Our target was ThiS from Actinomycetes, a small sulfur-carrier protein of thiamine biosynthesis.

The target sequence: MHITVNGEARETAATTVEELVVEEVGQAPGAGTAVAIDAEVVPRSEWGSTRVAEGSRVDILTAVQGG

We started from a helical minibinder of 94 residues: DLEDFYEELLKLIEGNNLEALFDKYDDLVKRYQKKLKKHPKLYKRYRKGQREFFKVLIRVVRRKNKATPDDIKKLKRALKAIMEVFKELIKKEQ

Predicted structure:
């Protein structure tokens, strides 16, 4: 599946927002991470049930950068 | 209360407290975003404002959570535009 994450093209096997967040951030979705798909915020409680579609523009923001 | 959300979000932006900012913004979105979808013109304005808001936030996060004065000004401008959409939504649904 080909999507855009934070303005950069990415190929991913993730199918839900939660999977994509884990891929990007590492572990455990939680406070300090925000997600939007095509300029629509996906609330944290809906990450596990929200599917990512081919060609989506995804913004994933974390307050803490992993090393 | 929408005004209380706005004031708190402004303080979090100025204090560079991105963790709390994202959490509080999530609460705001949960309350209003679905209702906005019923109003295409408002929703279009919302998405435009949100795209600008996230564009600056991405830049700030990539710079190790260090917002410049210009970044703060841009974040406040985008947030104001978003809040005006929510204010109009509330009027339409009264």
């Amino acid at each position: 599946m080909h999507i855009t994450v934070n303005g950069e093209a990415r190929e991913t096997a993730a199918t839900t927002v939660e999977e994509l967040v884990v891929e990007e951030v590492g572990q455990a979705p939680g406070a300090g991470t925000a997600v939007a798909i095509d300029a629509e915020v996906v609330p944290r409680s809906e990450w596990g049930s929200t599917r990512v579609a081919e060609g989506s523009r995804v913004d994933i923001l974390t307050a803490v950068q992993g090393g | 209360d929408l005004e209380d959300f706005y004031e708190e979000l402004l303080k979090l932006i100025e204090g560079n407290n991105l963790e709390a900012l994202f959490d509080k913004y999530d609460d705001l979105v949960k309350r209003y975003q679905k209702k906005l979808k019923k109003h295409p013109k408002l929703y279009k304005r919302y998405r435009k404002g949100q795209r600008e808001f996230f564009k600056v936030l991405i830049r700030v996060v990539r710079r190790k959570n260090k917002a410049t004065p210009d970044d703060i000004k841009k974040l406040k401008r985008a947030l104001k535009a978003i809040m005006e959409v929510f204010k109009e939504l509330i009027k339409k649904e009264q």

The site combined nonpolar strand residues of the target, including Ala34, Ala36 and Leu61, with a loop running from Asp38 to Pro43. The binder's second and third helices lay across it. Every structure and binding outcome here was predicted by computer, and none was measured.

## Design 1: positions 22, 46 and 58

We first changed the binder's phenylalanine 22 to lysine, tyrosine 46 to asparagine and isoleucine 58 to glutamine. Phe22 had covered the target's Gly32 to Ala34, Leu61 and Ala63. Tyr46 had grazed target Val41, and Ile58 had met target Asp59 and Leu61.

The predicted binding verdict was strongly unfavorable, and we kept the start as our working design. No reliable complex emerged, perhaps because polar groups now faced a largely nonpolar surface.

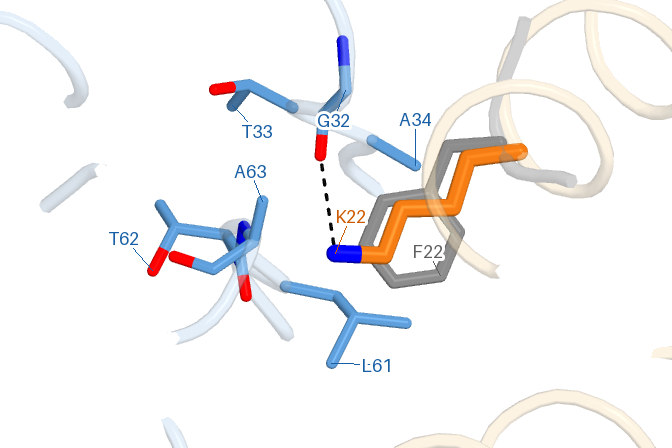
Phenylalanine 22 to lysine near target Ala34, Leu61 and Ala63, with the old side chain gray, the new one orange and target residues blue. Each close-up shows one of several predicted models, with close polar atoms joined by dashes; the text goes by what most predictions agree on, which may be fewer bonds.

## Design 2: positions 26, 47 and 62

Next came aspartate 26 to tryptophan, arginine 47 to histidine and arginine 62 to tyrosine. The old residues had hydrogen-bonded to the target backbone at Arg44, Asp38 and Asn6, respectively.

Modeling suggested much looser binding, with no dependable placement of the binder. The rings may have been unable to reproduce those bonds, though we could not single out one mutation.

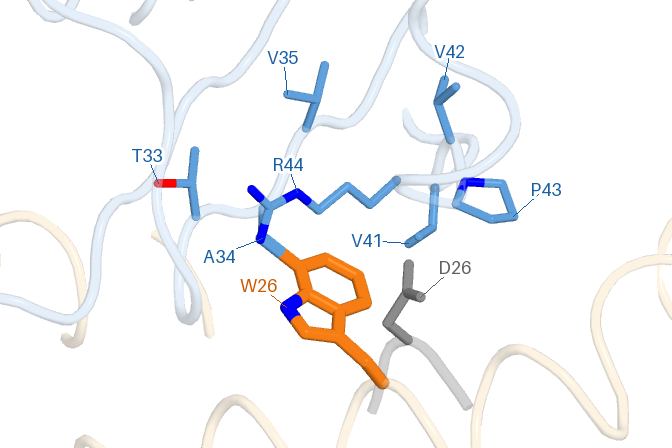
Aspartate 26 to tryptophan near target Pro43 and Arg44.

## Design 3: positions 47, 54 and 58

We then combined arginine 47 to methionine, phenylalanine 54 to tyrosine and isoleucine 58 to tyrosine. Arg47 had touched target Asp38 and Ala39, Ile58 target Asp59 and Leu61, and Phe54 the target's Ala34, Ala36, Val41, Asp59 and Leu61.

With these introduced, the predicted interaction stayed about the same, so we did not adopt them. Met47 lay against target Ala39 and Glu40, both tyrosines reached Leu61, and Tyr54 retained Ala34 and Val41. Keeping that nonpolar cover may have offset the lost backbone bonds.

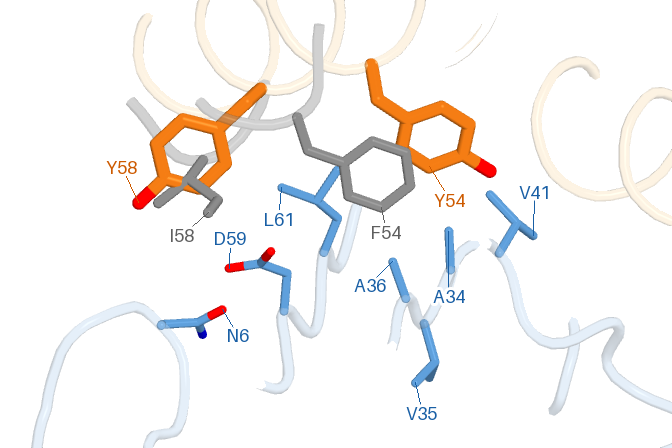
Phenylalanine 54 and isoleucine 58, each to tyrosine, near target Ala34, Val41 and Leu61.

## Design 4: positions 22, 34 and 58

This design carried phenylalanine 22 to tyrosine, lysine 34 to histidine and isoleucine 58 to leucine. Phe22 and Ile58 had shared target Leu61, while Lys34 had no lasting partner.

The combination was predicted to favor binding and became the working design. Tyr22 kept the old ring's contacts and added target Thr62. Leu58 held Leu61 and traded Asp59 for Asn6, while His34 stayed clear. A closer fit around Leu61 was plausible, but the credit belonged to the set.

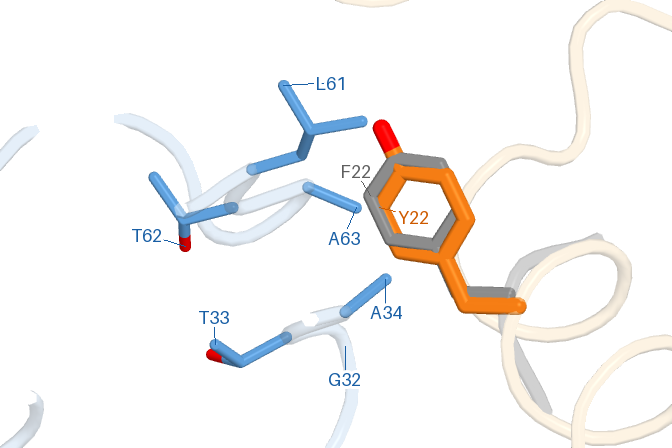
Phenylalanine 22 to tyrosine near target Ala34, Leu61 and Thr62.

## Design 5: position 26

Here we changed only aspartate 26 to asparagine. Asp26 had rested on target Pro43 and bonded to the backbone of Arg44.

The computed verdict was sharply unfavorable, without a trustworthy binding arrangement. Asparagine is similar in size but neutral, so the charge probably mattered: a carboxylate is a stronger acceptor for a backbone NH.

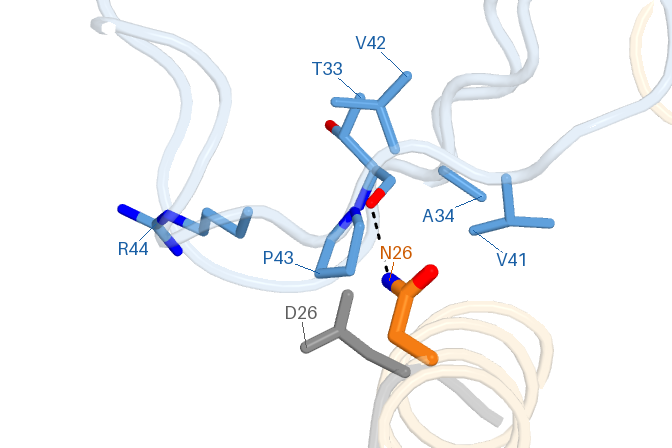
Aspartate 26 to asparagine near target Pro43 and Arg44.

## Design 6: positions 33, 58 and 65

We tried glutamine 33 to lysine, leucine 58 to threonine and asparagine 65 to arginine. Gln33 had lain against target Glu40 and Val41, bonding to the latter's backbone. Leu58 had touched target Asn6 and Leu61, and Asn65 target Ala63.

The model pointed to far looser binding and could not place the binder with confidence. Losing the glutamine amide or the leucine's nonpolar bulk could each have contributed.

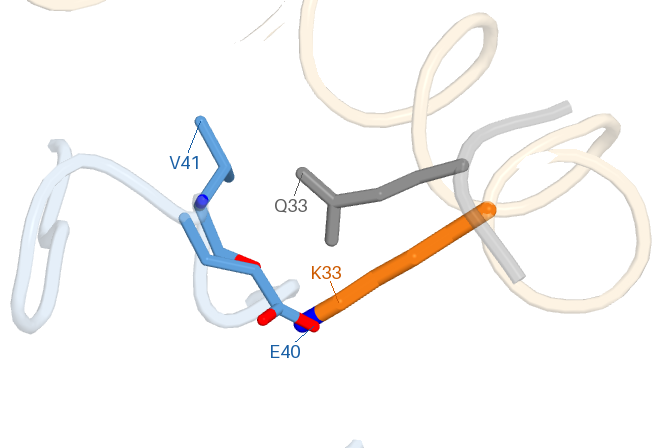
Glutamine 33 to lysine near target Glu40 and Val41, with the variant laid onto the earlier design's pose.

## Design 7: position 8

In the binder's first helix, we changed glutamate 8 to arginine. Glu8 had made no steady contact with the target.

Once it was introduced, the predicted interaction strengthened, and we carried it forward. Arg8 had no stable partner either, so contacts did not explain the gain. Long-range attraction to this acidic target was one possibility.

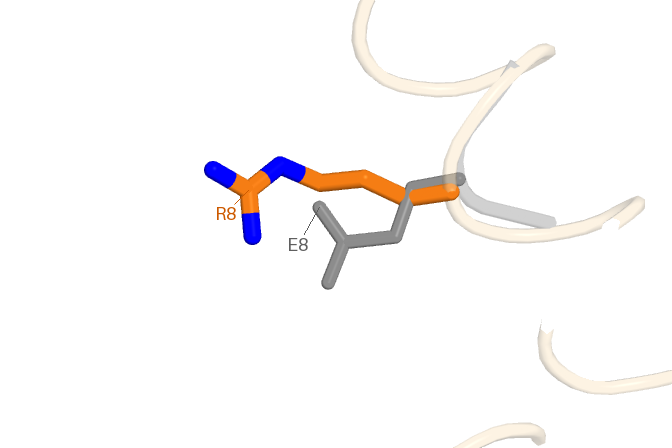
Glutamate 8 to arginine, with no target residue close enough to be drawn.

## Design 8: position 51

Next was arginine 51 to lysine. Arg51 had leaned on target Ala39.

This was essentially neutral for predicted binding, and we kept arginine. Lys51 only brushed Ala39, suggesting that the contact contributed little.

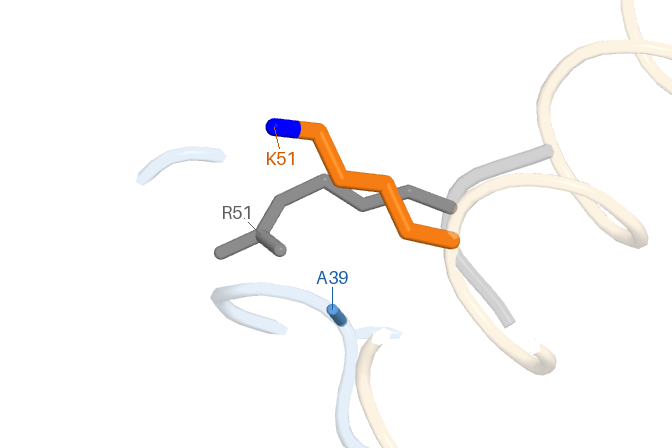
Arginine 51 to lysine beside target Ala39.

## Design 9: position 43

We changed tyrosine 43 to arginine. The tyrosine had hydrogen-bonded to target Glu40.

The predicted verdict was strongly favorable, giving us a new working design. Arg43 formed a salt bridge with Glu40, and pairing opposite charges likely held this loop better than a neutral hydroxyl had. The binder's Arg47 also settled against Glu40, and its Tyr25 against target Val41.

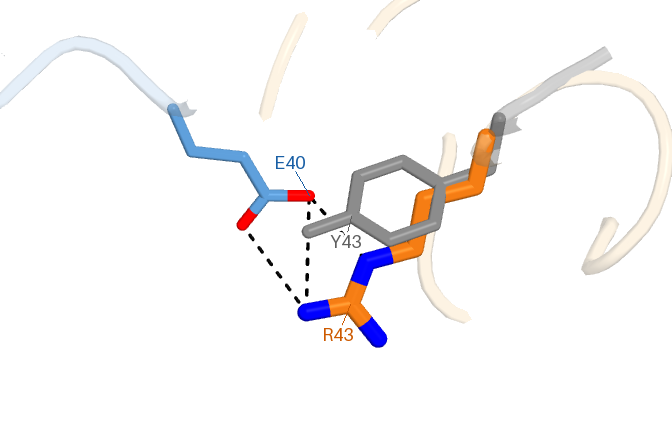
Tyrosine 43 to arginine beside target Glu40.

## Design 10: position 51

We then tried arginine 51 to serine, at the position resting on target Ala39.

The modeled complex suggested little change in binding, so arginine stayed. Ser51 scarcely reached Ala39, and the binder's Asn65 moved its backbone bond from target Ala63 to Val64. Apparently position 51 needed neither length nor charge.

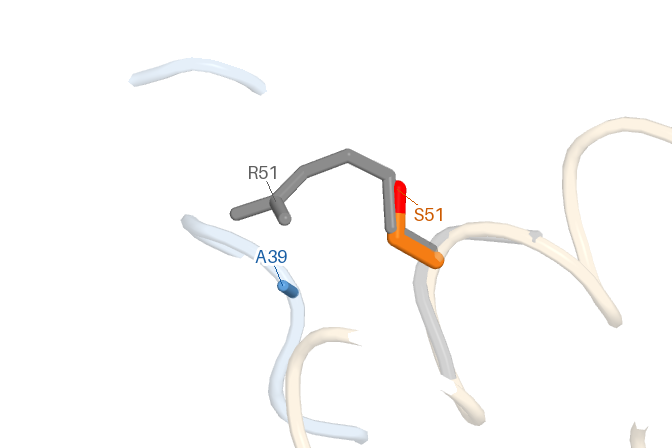
Arginine 51 to serine beside target Ala39.

## Design 11: position 26

Aspartate 26 to asparagine returned, now alongside the binder's Arg8 and Arg43. Asp26 had still been engaging target Pro43 and the Arg44 backbone.

With the amide in place, the predicted interaction weakened greatly. Asn26 lost both partners and merely skimmed target Thr33 and Val41, while the binder's Tyr25 left Val41. Again the carboxylate appeared to be an anchor.

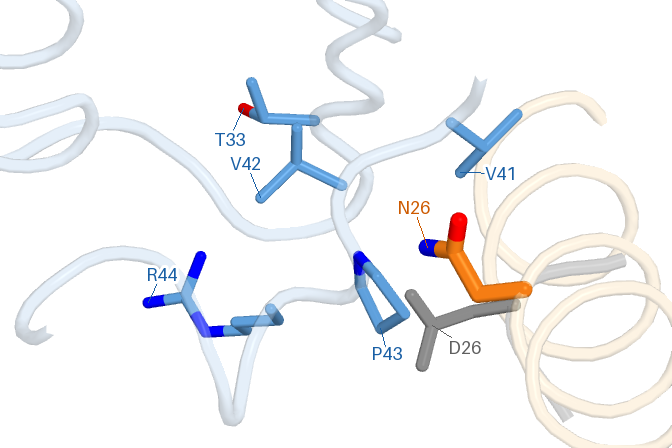
Aspartate 26 to asparagine near target Thr33, Val41, Pro43 and Arg44.

## Design 12: positions 25, 43 and 62

We combined tyrosine 25 to phenylalanine, arginine 43 to phenylalanine and arginine 62 to leucine. The old residues had engaged the target's Val41, Glu40 and Asn6 backbone, respectively.

The set was very unfavorable for predicted binding and yielded no credible complex. Phenylalanine cannot form a salt bridge, nor a leucine side chain a hydrogen bond, and either loss might have mattered.

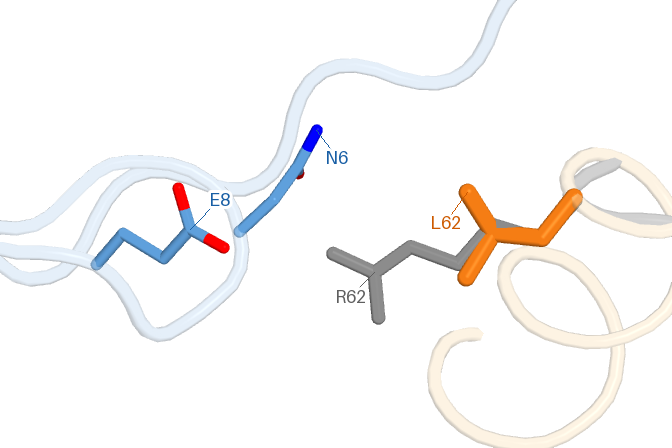
Arginine 62 to leucine near target Asn6 and Glu8, with the variant laid onto the earlier design's pose.

## Design 13: positions 43, 58 and 65

Next came arginine 43 to glycine, leucine 58 to alanine and asparagine 65 to glutamine. Arg43 had paired with target Glu40, Leu58 had touched target Asn6 and Leu61, and Asn65 had bonded to target Ala63's backbone.

The modeled binding verdict was heavily unfavorable. Gly43 and Gln65 made no lasting contacts, and Ala58 kept only Leu61. The missing salt bridge was a likely contributor among these losses.

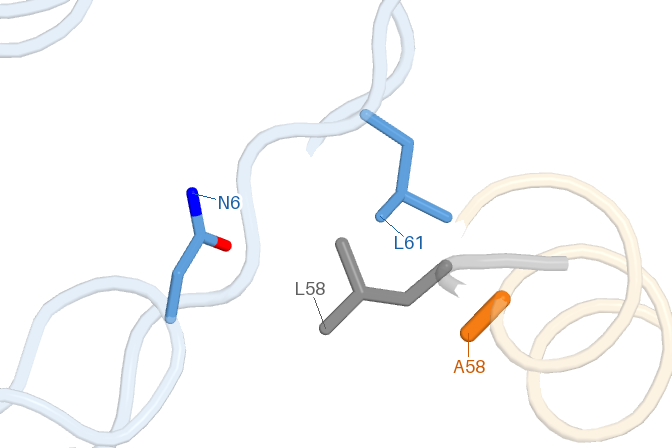
Leucine 58 to alanine near target Asn6 and Leu61.

## Design 14: positions 33, 54 and 57

We introduced glutamine 33 to leucine, phenylalanine 54 to proline and leucine 57 to isoleucine. Gln33 had bonded to target Val41's backbone, Phe54 had covered the target's strands, and Leu57 had touched target Leu61.

The prediction was much looser binding, with no convincing docked structure. Proline may have distorted the third helix, and Leu33 could not supply the side-chain hydrogen bond.

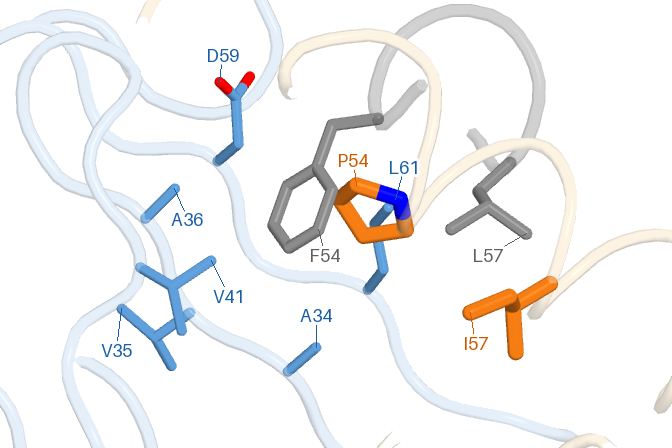
Phenylalanine 54 to proline and leucine 57 to isoleucine near target Ala36, Val41 and Leu61.

## Design 15: position 33

We changed glutamine 33 to tyrosine alone, replacing the amide that had sat against target Glu40 and Val41.

Once the ring was introduced, the computed interaction weakened substantially. Tyr33 instead met target Pro43 and Glu46. New bonds formed elsewhere, but the binder's Arg47 and Gln50 left target Ala39. The ring probably shifted the binder, with the Val41 backbone bond no longer there to position it.

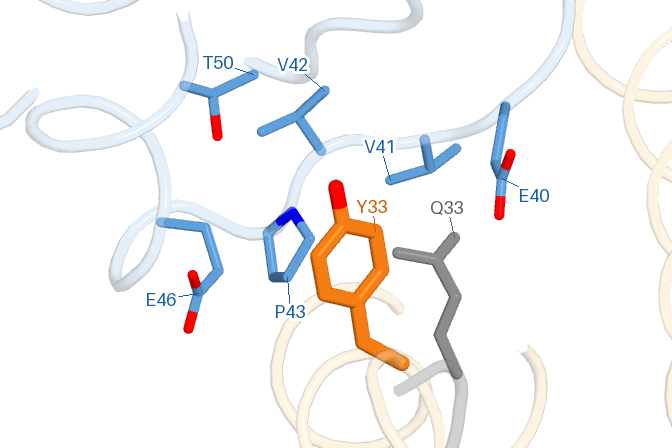
Glutamine 33 to tyrosine near target Val41, Pro43 and Glu46, with the old binder laid onto the new pose.

## Design 16: positions 33, 51 and 61

This design had glutamine 33 to threonine, arginine 51 to glycine and valine 61 to isoleucine. Gln33 had held target Val41, Arg51 had touched target Ala39, and Val61 had grazed target Thr62 and Gln65.

Together they were predicted to be highly unfavorable, and the binder's placement was uncertain. Threonine may have been too short for the backbone bond, and glycine can destabilize a helix.

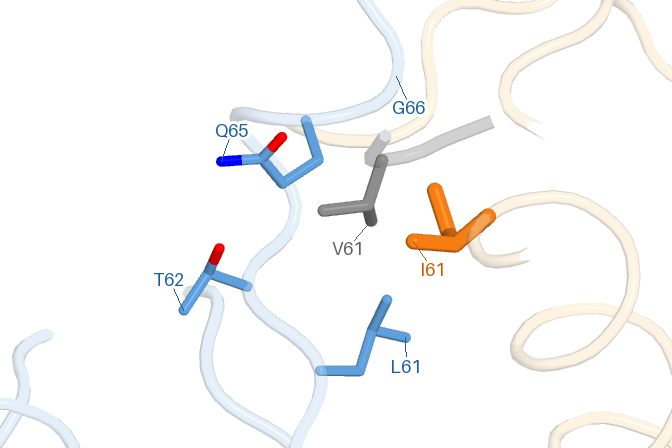
Valine 61 to isoleucine near target Thr62 and Gln65.

## Design 17: position 54

We changed phenylalanine 54 to valine. The ring had spanned target Ala34, Ala36, Val41, Asp59 and Leu61.

The predicted verdict was decidedly unfavorable. Val54 reached only Ala36 and Asp59, and the binder's Gln33 lost its packing against the target loop. Since tyrosine had been tolerated in design 3, this patch seemed to need a large, flat side chain.

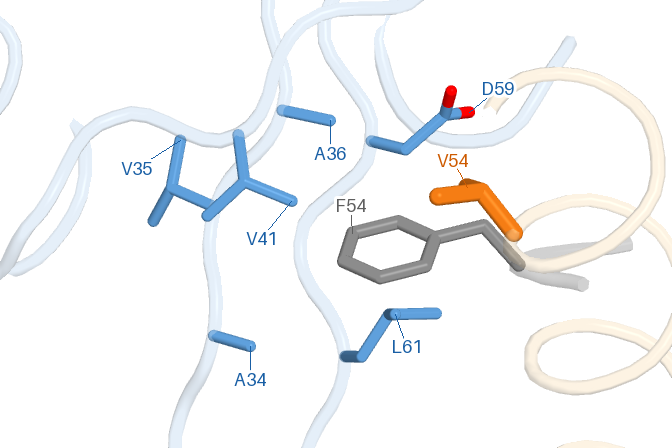
Phenylalanine 54 to valine near target Ala34, Ala36, Asp59 and Leu61.

## What the predictions favored

The best was design 9, whose confidently modeled interface was predicted to bind far better than the start. It carried Arg8, Tyr22, His34, Arg43 and Leu58.

Its sequence: DLEDFYERLLKLIEGNNLEALYDKYDDLVKRYQHKLKKHPKLRKRYRKGQREFFKVLLRVVRRKNKATPDDIKKLKRALKAIMEVFKELIKKEQ

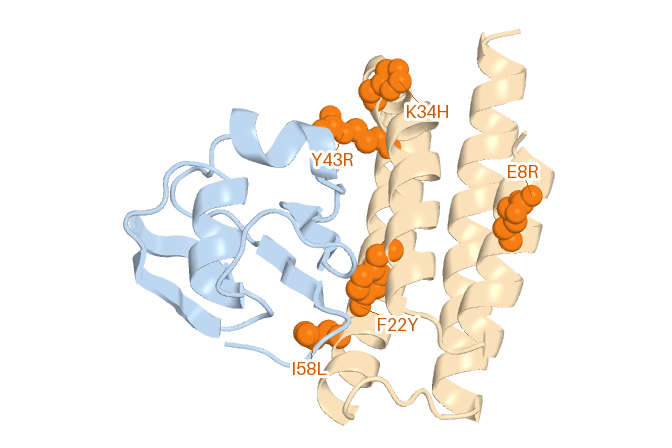
The final complex, with the target pale blue, the binder pale orange and side chains that differ from the start as orange spheres.

The predictions favored aromatic rings at binder positions 22 and 54, with a sizeable hydrophobic residue at 58, covering the target around Ala34 and Leu61. Along the neighboring loop, they favored aspartate at binder position 26 for the target's Arg44 backbone, glutamine at 33 for its Val41 backbone, and arginine at 43 for its Glu40. Arginine at binder position 8 helped without direct contact, while 51 accepted lysine or serine.

The clearest things to avoid were neutralizing the binder's Asp26, putting a bulky ring in place of Gln33 and shrinking Phe54. Removing Arg43 or making position 58 small or strongly polar also looked risky, though those mutations were only seen in combinations.